# Mutations in a minibinder against an SRPBCC family protein

The starting design is a 92-residue minibinder of three helices, the first two of which lie against an SRPBCC family protein from Alteromonadaceae. Structures and outcomes alike are computed, with nothing measured in the laboratory.

Target sequence: MTVKVKIDLHREFIVAADIDTVFSLLSNVPASAAYFPKVHKLTPLSDNAFRWVMEKVALGIYSIETSYACQYISDTDAKTIVWVPIEGEGNATVSGKWTLTKFAAGTKVLFETQAELILPVSGLLQLAISPLVKIEFTGLVDTYLNNLQDLWA

Starting design: SSAAIFRERMRIARELLAQIRANADAGDPNDRELIELAEMVLAVARRGVRSTGLSPAQRAAYIRLISELIALIRRLERQQQRRARRRGGRGR

Structure prediction before any mutation:
Amino acid sequence: MTVKVKIDLHREFIVAADIDTVFSLLSNVPASAAYFPKVHKLTPLSDNAFRWVMEKVALGIYSIETSYACQYISDTDAKTIVWVPIEGEGNATVSGKWTLTKFAAGTKVLFETQAELILPVSGLLQLAISPLVKIEFTGLVDTYLNNLQDLWA
Amino acid sequence: SSAAIFRERMRIARELLAQIRANADAGDPNDRELIELAEMVLAVARRGVRSTGLSPAQRAAYIRLISELIALIRRLERQQQRRARRRGGRGR
């Protein structure tokens, strides 16, 4: 009746911007979200939490609208930003972490994210839904990271 | 890498296309489900061909995949139509 699509991504890159510049942007969730593609709505909640509603993705006759909420925890000393899922929000749970370290005059950025999306799919469609959703999700993340790299070049 | 992402996406799409073809060749009675599956792969391919930074070879690969999927969908629709006619009454 439902399929859980699990996604686990790790990305690492180096940017010319200094670590405080990078941290300042990433710790400001609305500001960093402006670089994320296909965001329909971002709604602030209490305690530095946000609800994400992504633009619908058409997969043939199916249309998938992903929504989830996360609480964000920044650590200025460690230069990390962690997000943890808020249960009961939407059809996905998303968690992850930015880890920033100085690298020469710039910054080494580690991006980690884990997501589970719950979709009402049955029959032969289960065969294709997981790998195709992973392709689409990975594409959005890579665009986001490319936009940030262009900004901090 | 961008090339690695393209290779993985193409590998997945080609594997699914091959599975749909195999079921169609075997006379699988699940025409509707196979059409839906092929349409899902087609949607992904159409978004892929619009990606920025594609080499000419990568763009050509997406165009070939799209063409194959469209042909397969039309084939499956004809099979589905033939089965519907065999089950439907005549002269009613």
């Amino acid at each position: 009746m439902t399929v859980k699509v699990k996604i686990d991504l790790h990305r690492e890159f180096i940017v010319a911007a200094d670590i405080d510049t990078v941290f300042s942007l990433l710790s400001n969730v609305p500001a960093s979200a402006a670089y994320f593609p296909k965001v329909h709505k971002l709604t602030p909640l209490s305690d530095n939490a946000f609800r994400w509603v992504m633009e619908k993705v058409a997969l043939g006759i199916y249309s998938i609208e992903t929504s989830y909420a996360c609480q964000y925890i920044s650590d200025t000393d460690a230069k990390t930003i962690v997000w943890v899922p808020i249960e009961g929000e939407g059809n996905a749970t998303v968690s992850g972490k930015w880890t920033l370290t100085k690298f020469a005059a710039g910054t080494k950025v580690l991006f980690e994210t884990q997501a589970e999306l719950i979709l009402p799919v049955s029959g032969l469609l289960q065969l294709a839904i997981s790998p195709l959703v992973k392709i689409e999700f990975t594409g959005l993340v890579d665009t986001y990271l490319n936009n940030l790299q262009d900004l901090w070049a | 890498s961008s090339a690695a992402i393209f290779r993985e996406r193409m590998r997945i799409a080609r594997e699914l296309l091959a599975q749909i073809r195999a079921n169609a060749d075997a006379g699988d009675p699940n025409d509707r489900e196979l059409i839906e599956l092929a349409e899902m792969v087609l949607a992904v391919a159409r978004r892929g061909v619009r990606s920025t930074g594609l080499s000419p070879a990568q763009r050509a690969a997406y165009i070939r995949l799209i063409s194959e999927l469209i042909a397969l969908i039309r084939r499956l629709e004809r099979q589905q139509q033939r089965r519907a006619r065999r089950r439907g009454g005549r002269g009613r």

The site is a largely hydrophobic helical surface of the target, from L124 to D142, with A58, L59 and I61 alongside. Binder helix 1 meets it through I5, R9, I12 and L16. Helix 2 runs from E33 and L34, against target L124, through L37, M40 and V44 to R47, which forms a salt bridge with target E136.

Mutant 1. It would seem that E33W/M40L leaves predicted affinity for the target far lower. In the starting design, E33 rests on target L124, and M40 lies among target L59, I129 and L132. The mutant cannot be placed reliably, so its contacts are unknown. Either the bulky tryptophan or the branched leucine could spoil the fit, and the pair does not separate them.

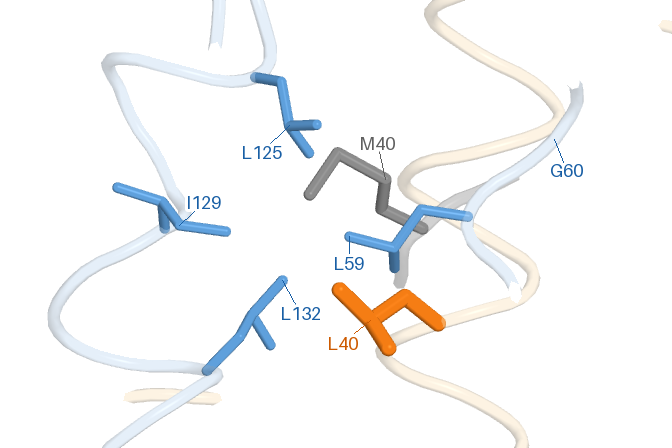
M40L is shown with the old side chain in gray, the new one in orange, and target residues including L59, I129 and L132 in blue. Throughout, dashed lines are the polar contacts of just the one model drawn; the text goes by what most predictions agree on, which may be fewer bonds.

Mutant 2. The M40S variant is predicted to be a worse binder than the running best, which is still the starting design. No dependable bound structure emerges. Serine is short and polar, and probably cannot fill the hydrophobic space between target L59, I129 and L132 as methionine does.

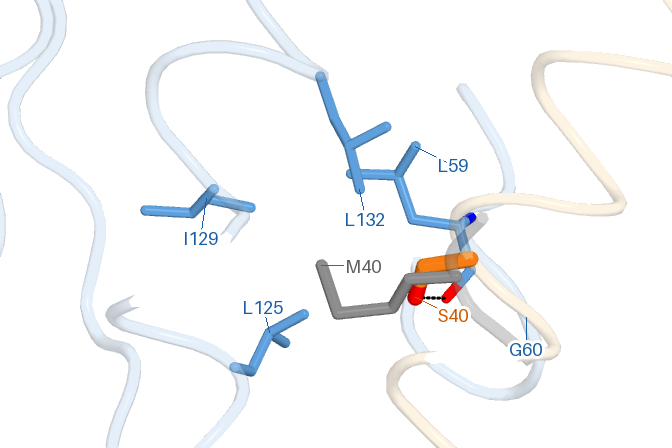
M40S is shown with target L59, L125, I129 and L132.

Mutant 3. The R9Q/Q80M variant shows reduced binding in the prediction. Beforehand, R9 lies against target I135, while Q80 on helix 3 has no consistent target contact. That makes the loss of the long, charged arginine the likelier cause, although the mutant's position is uncertain and neither mutation is tested alone.

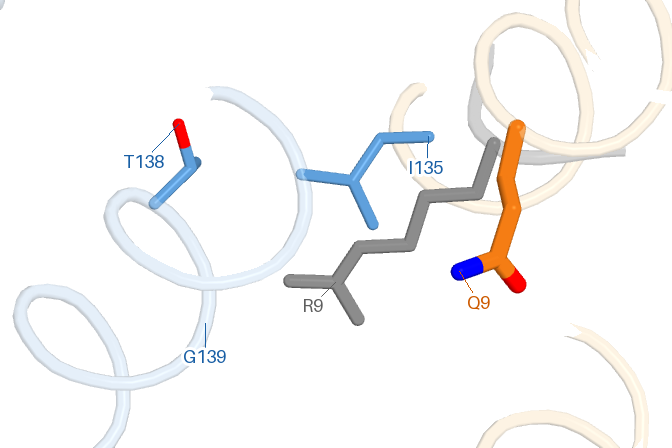
R9Q is shown with target I135, T138 and G139.

Mutant 4. The E33M/M40F variant's predicted affinity sinks far below the running best. How it would sit is unresolved, and either mutation may contribute. Leucine, serine and phenylalanine at position 40 all occur in poorer mutants, which suggests that the space between target L59, I129 and L132 suits a long, flexible, unbranched side chain.

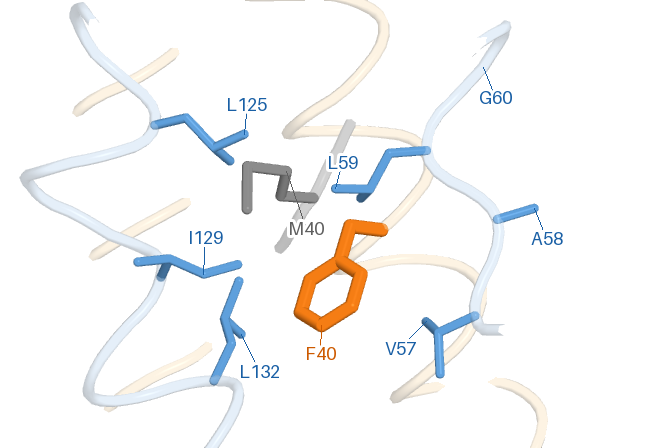
M40F is shown with target residues including L59, I129 and L132.

Mutant 5. E39Q appears to leave predicted affinity about where it was, and is not kept. Glutamate and glutamine at this helix 2 position both just graze target loop residues G60 and I61, so the charge seems to matter little. Binder L37 loses its contact with target L125 at no evident cost.

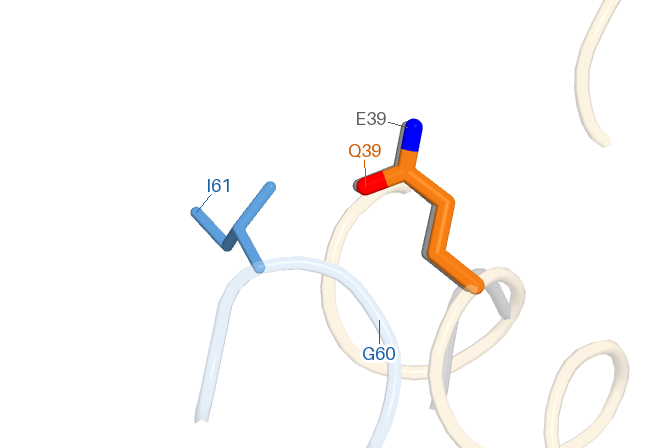
E39Q is shown with target G60 and I61.

Mutant 6. The E33V variant is modelled as about as good a binder as the running best. Valine rests on target L124 as glutamate does, which suggests that this contact needs no acidic group in the starting design. E33 is retained.

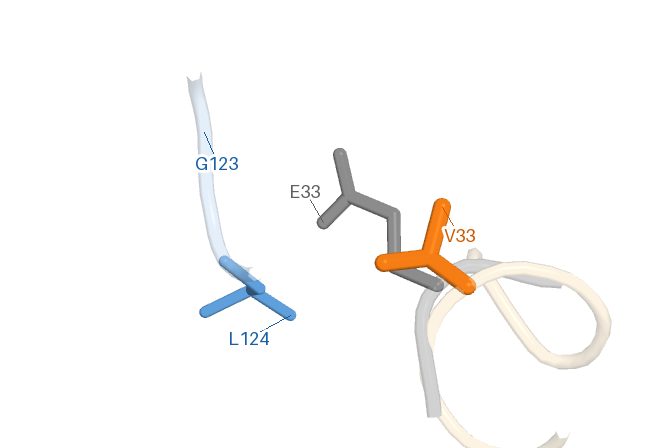
E33V is shown with target G123 and L124.

Mutant 7. The I12T/N23L variant shows greatly improved predicted binding and becomes the running best. Both mutations lie on helix 1. T12 keeps the contacts of I12 with target P131 and I135, while L23 brushes target L124 and L127, where N23 has no lasting contact. Binder E33 also gains a hydrogen bond to the backbone of target L124. Leucine may help settle this end of the hydrophobic site, but the contact changes are modest for so large a gain, and neither mutation can be credited alone.

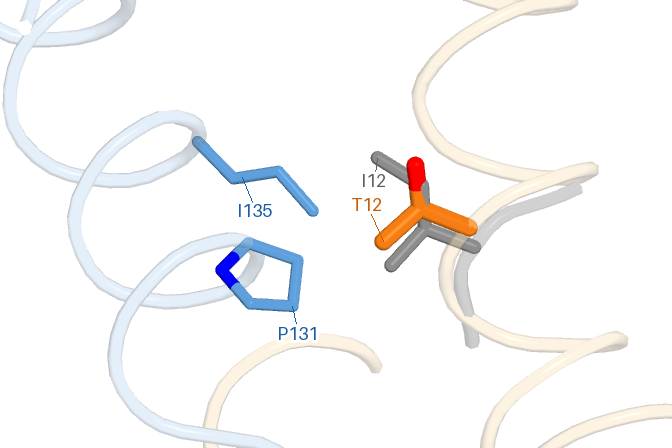
I12T is shown with target P131 and I135.

Mutant 8. With R9L/R47F, affinity is expected to fall far below the new running best. There, R9 lies on target I135, and R47 both pairs with target E136 and donates a hydrogen bond to the backbone of target A58. The mutant has no reliable placement. Phenylalanine can make neither polar interaction, a plausible cause of the drop, though R9L may share in it.

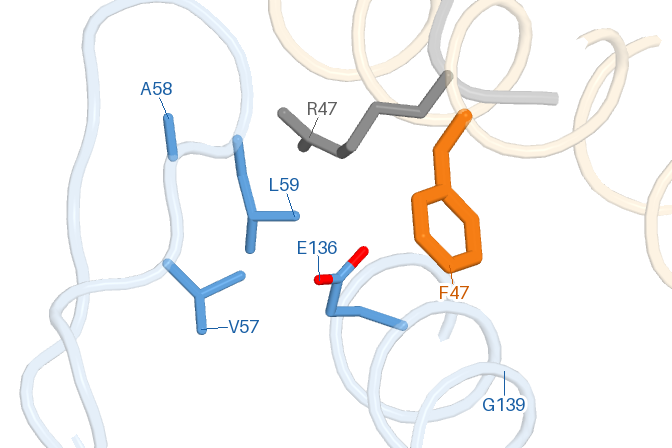
R47F is shown with target residues including A58, L59 and E136.

Mutant 9. It would seem that L16V leaves computed affinity much lower. From helix 1, L16 reaches target A128, P131 and L132, whereas valine reaches only A128. Binder M40 shifts from target L125 to I129, and binder N30 picks up target L124. Although still hydrophobic, valine is probably too short for this central position, and its branching next to the backbone is less favorable in a helix.

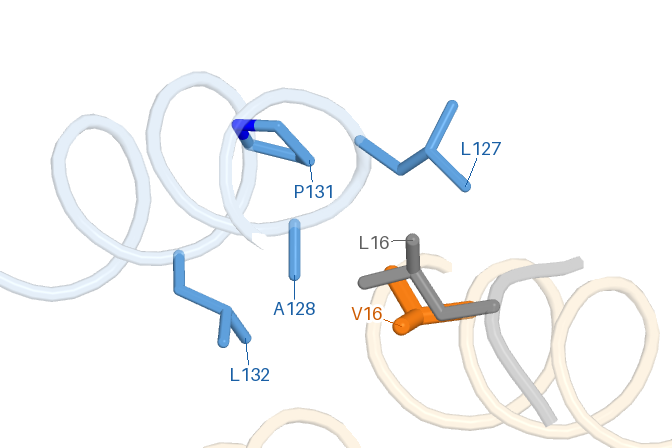
L16V is shown with target L127, A128, P131 and L132.

Mutant 10. The P29G variant is predicted to be a better binder than the running best and is carried forward with I12T/N23L. Position 29 sits in the loop between helices 1 and 2, where neither residue steadily engages the target. Binder M40 gains a contact with target I129. A more flexible loop may let helix 2 seat better, which would be an indirect effect.

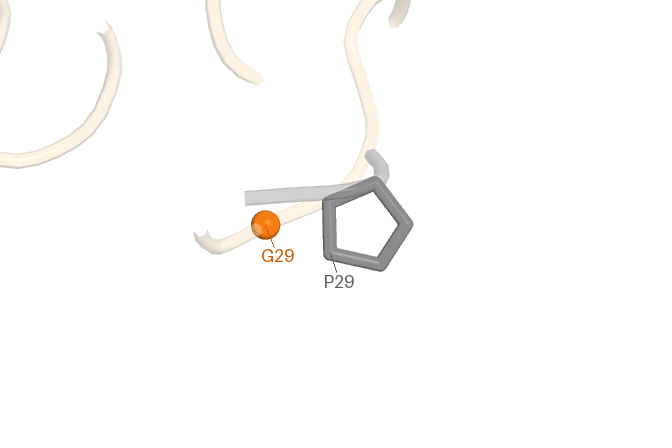
P29G is shown with no target residue near enough to draw.

Mutant 11. The L37F variant shows reduced binding in the model. On helix 2, L37 fits against target L124, L125 and A128. Phenylalanine keeps A128 but trades the other two for L127. Binder L16 also loses target A128, while binder N30 gains target L124. The larger, rigid ring appears to disturb the packing that the two binder leucines share.

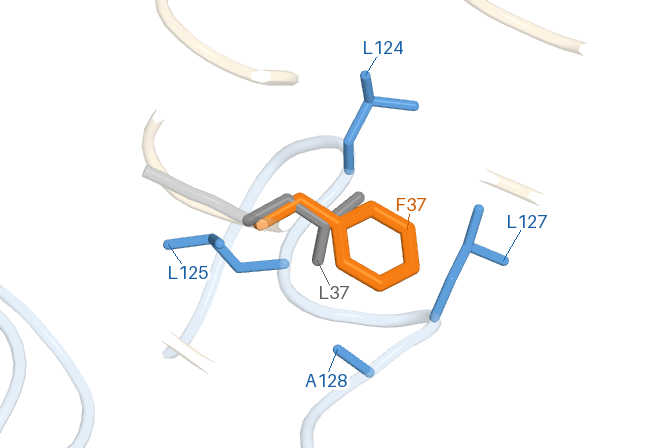
L37F is shown with target L124, L125, L127 and A128.

Mutant 12. The A60E variant's predicted affinity stays roughly level with the running best. Neither alanine nor glutamate at this helix 3 position makes a sustained target contact, so the added charge presumably has little to act on. The mutation is not kept.

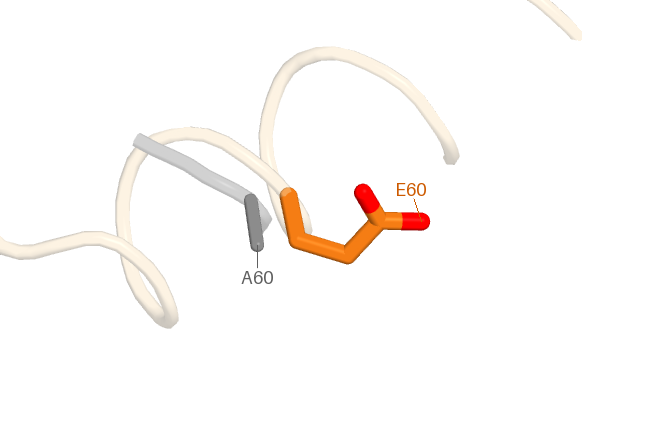
A60E is shown without target residues, as none is close enough.

Mutant 13. D28L appears to leave predicted affinity lower. This loop position has no consistent target contact before or after, so the contacts do not explain the result. Aspartate often stabilizes turns and helix ends, a role that leucine might fail to fill.

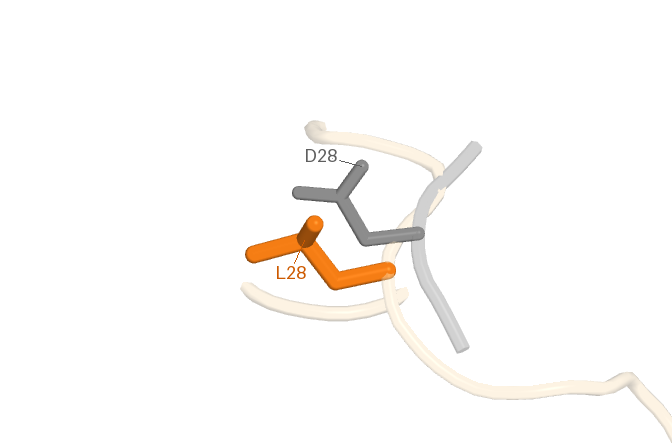
D28L is shown with no target residue in drawing range.

Mutant 14. The A13L variant is computed to be a better binder than the running best and takes its place. A13 on helix 1 makes no steady contact, whereas leucine reaches target I135, which binder R9 and T12 also touch. The longer side chain probably buries more of this hydrophobic residue while remaining well suited to a helix.

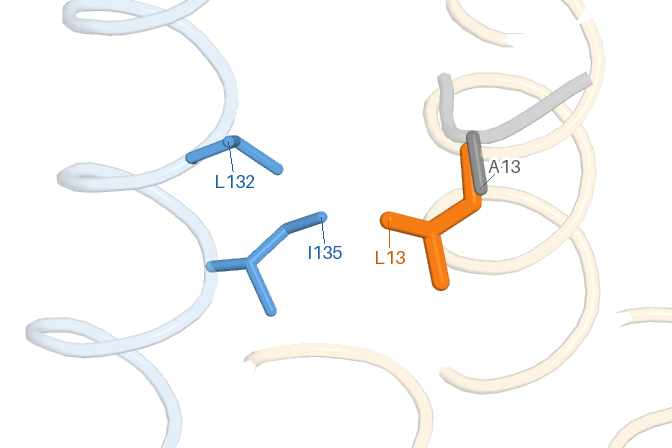
A13L is shown with target L132 and I135.

Mutant 15. The Q19L variant shows essentially unchanged predicted binding and is not adopted. Both side chains lie against target L127 from helix 1, so leucine adds no new partner. In the mutant, binder R9 also comes near the similarly charged target R11, though whether that offsets any hydrophobic gain is unclear.

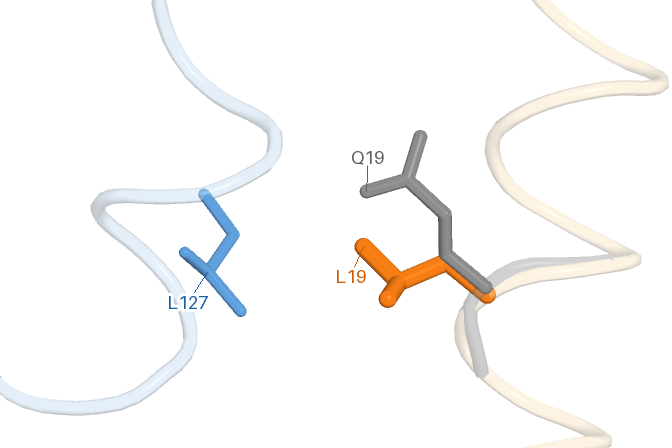
Q19L is shown with target L127.

Mutant 16. The R47Q variant's affinity is expected to sink below the running best. Glutamine only skims target A58 and E136, losing the backbone hydrogen bond to the first and the salt bridge to the second. Polarity alone seems insufficient without the reach and positive charge of arginine.

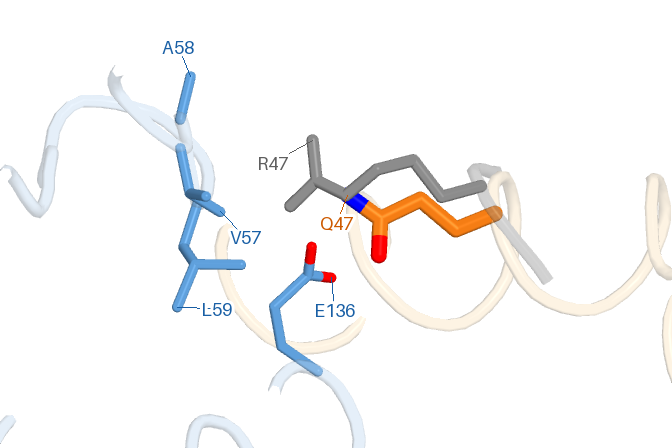
R47Q is shown with target V57, A58, L59 and E136.

Mutant 17. It would seem that R47V leaves modelled affinity lower. Valine makes only glancing contact with target E136 and neither of arginine's polar interactions, and binder M40 loses target I129. As with glutamine, the likely cause is a side chain that is both shorter and uncharged.

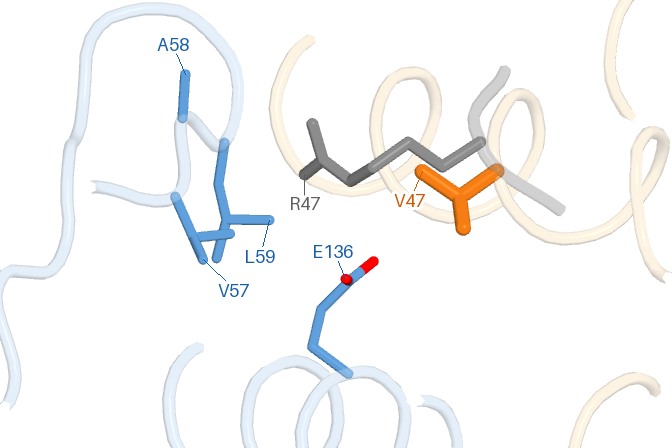
R47V is shown with target V57, A58, L59 and E136.

Mutant 18. The E36M variant is predicted to bind about as well as the running best. E36 on helix 2 rests on target I61, whereas methionine lies against target L125 instead. One contact apparently substitutes for the other, and the mutation is not kept.

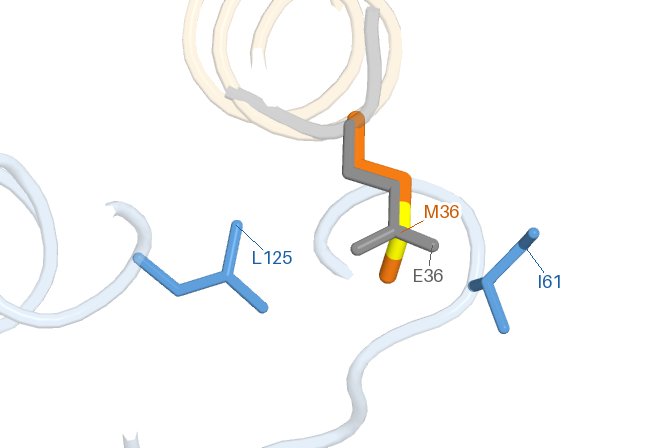
E36M is shown with target I61 and L125.

The best design overall is mutant 14, which carries I12T/A13L/N23L/P29G. It is predicted to bind far better than the starting design, and its interface is modelled with confidence.

Final design: SSAAIFRERMRTLRELLAQIRALADAGDGNDRELIELAEMVLAVARRGVRSTGLSPAQRAAYIRLISELIALIRRLERQQQRRARRRGGRGR

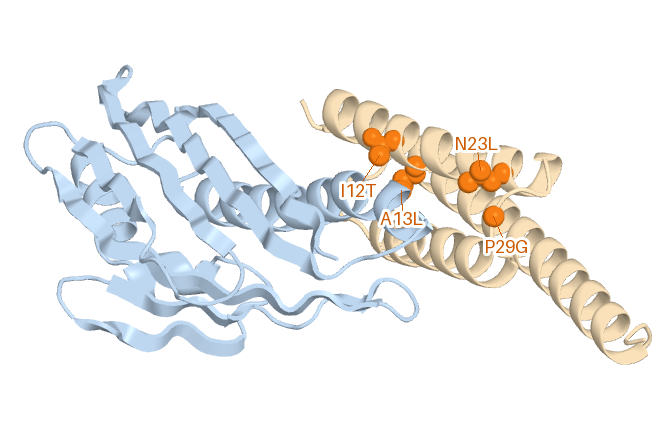
The final complex is shown with the target in pale blue, the binder in pale orange, and the side chains that differ from the start as orange spheres.

Against this target, the predictions favor closely fitted hydrophobic side chains along two helices, with arginines at one end. At the center, binder L16 covers target A128, P131 and L132, and binder L37 covers target L124, L125, L127 and A128. A flexible methionine at position 40 spans target L59, L125, I129 and L132, while leucine at 13 joins V44 in covering target I135. Position 47 favors arginine, which links target E136 and the backbone of target A58. In the final design, R9 also forms a hydrogen bond with target T138 and a salt bridge with target D142, although its contribution is never isolated. T12 and L23 are favored as a pair, and the binder loop does best with glycine at 29 and aspartate kept at 28.

The predictions argue against shortening L16, placing a bulky ring at 37, replacing M40 with a small polar residue, or substituting a shorter, neutral side chain for R47. Leucine and phenylalanine at 40 are also suspect, though each is seen only alongside a second mutation. Single mutations at binder positions 19, 33, 36, 39 and 60 make little predicted difference, so added hydrophobicity seems most useful where it reaches more of the target without displacing an existing contact.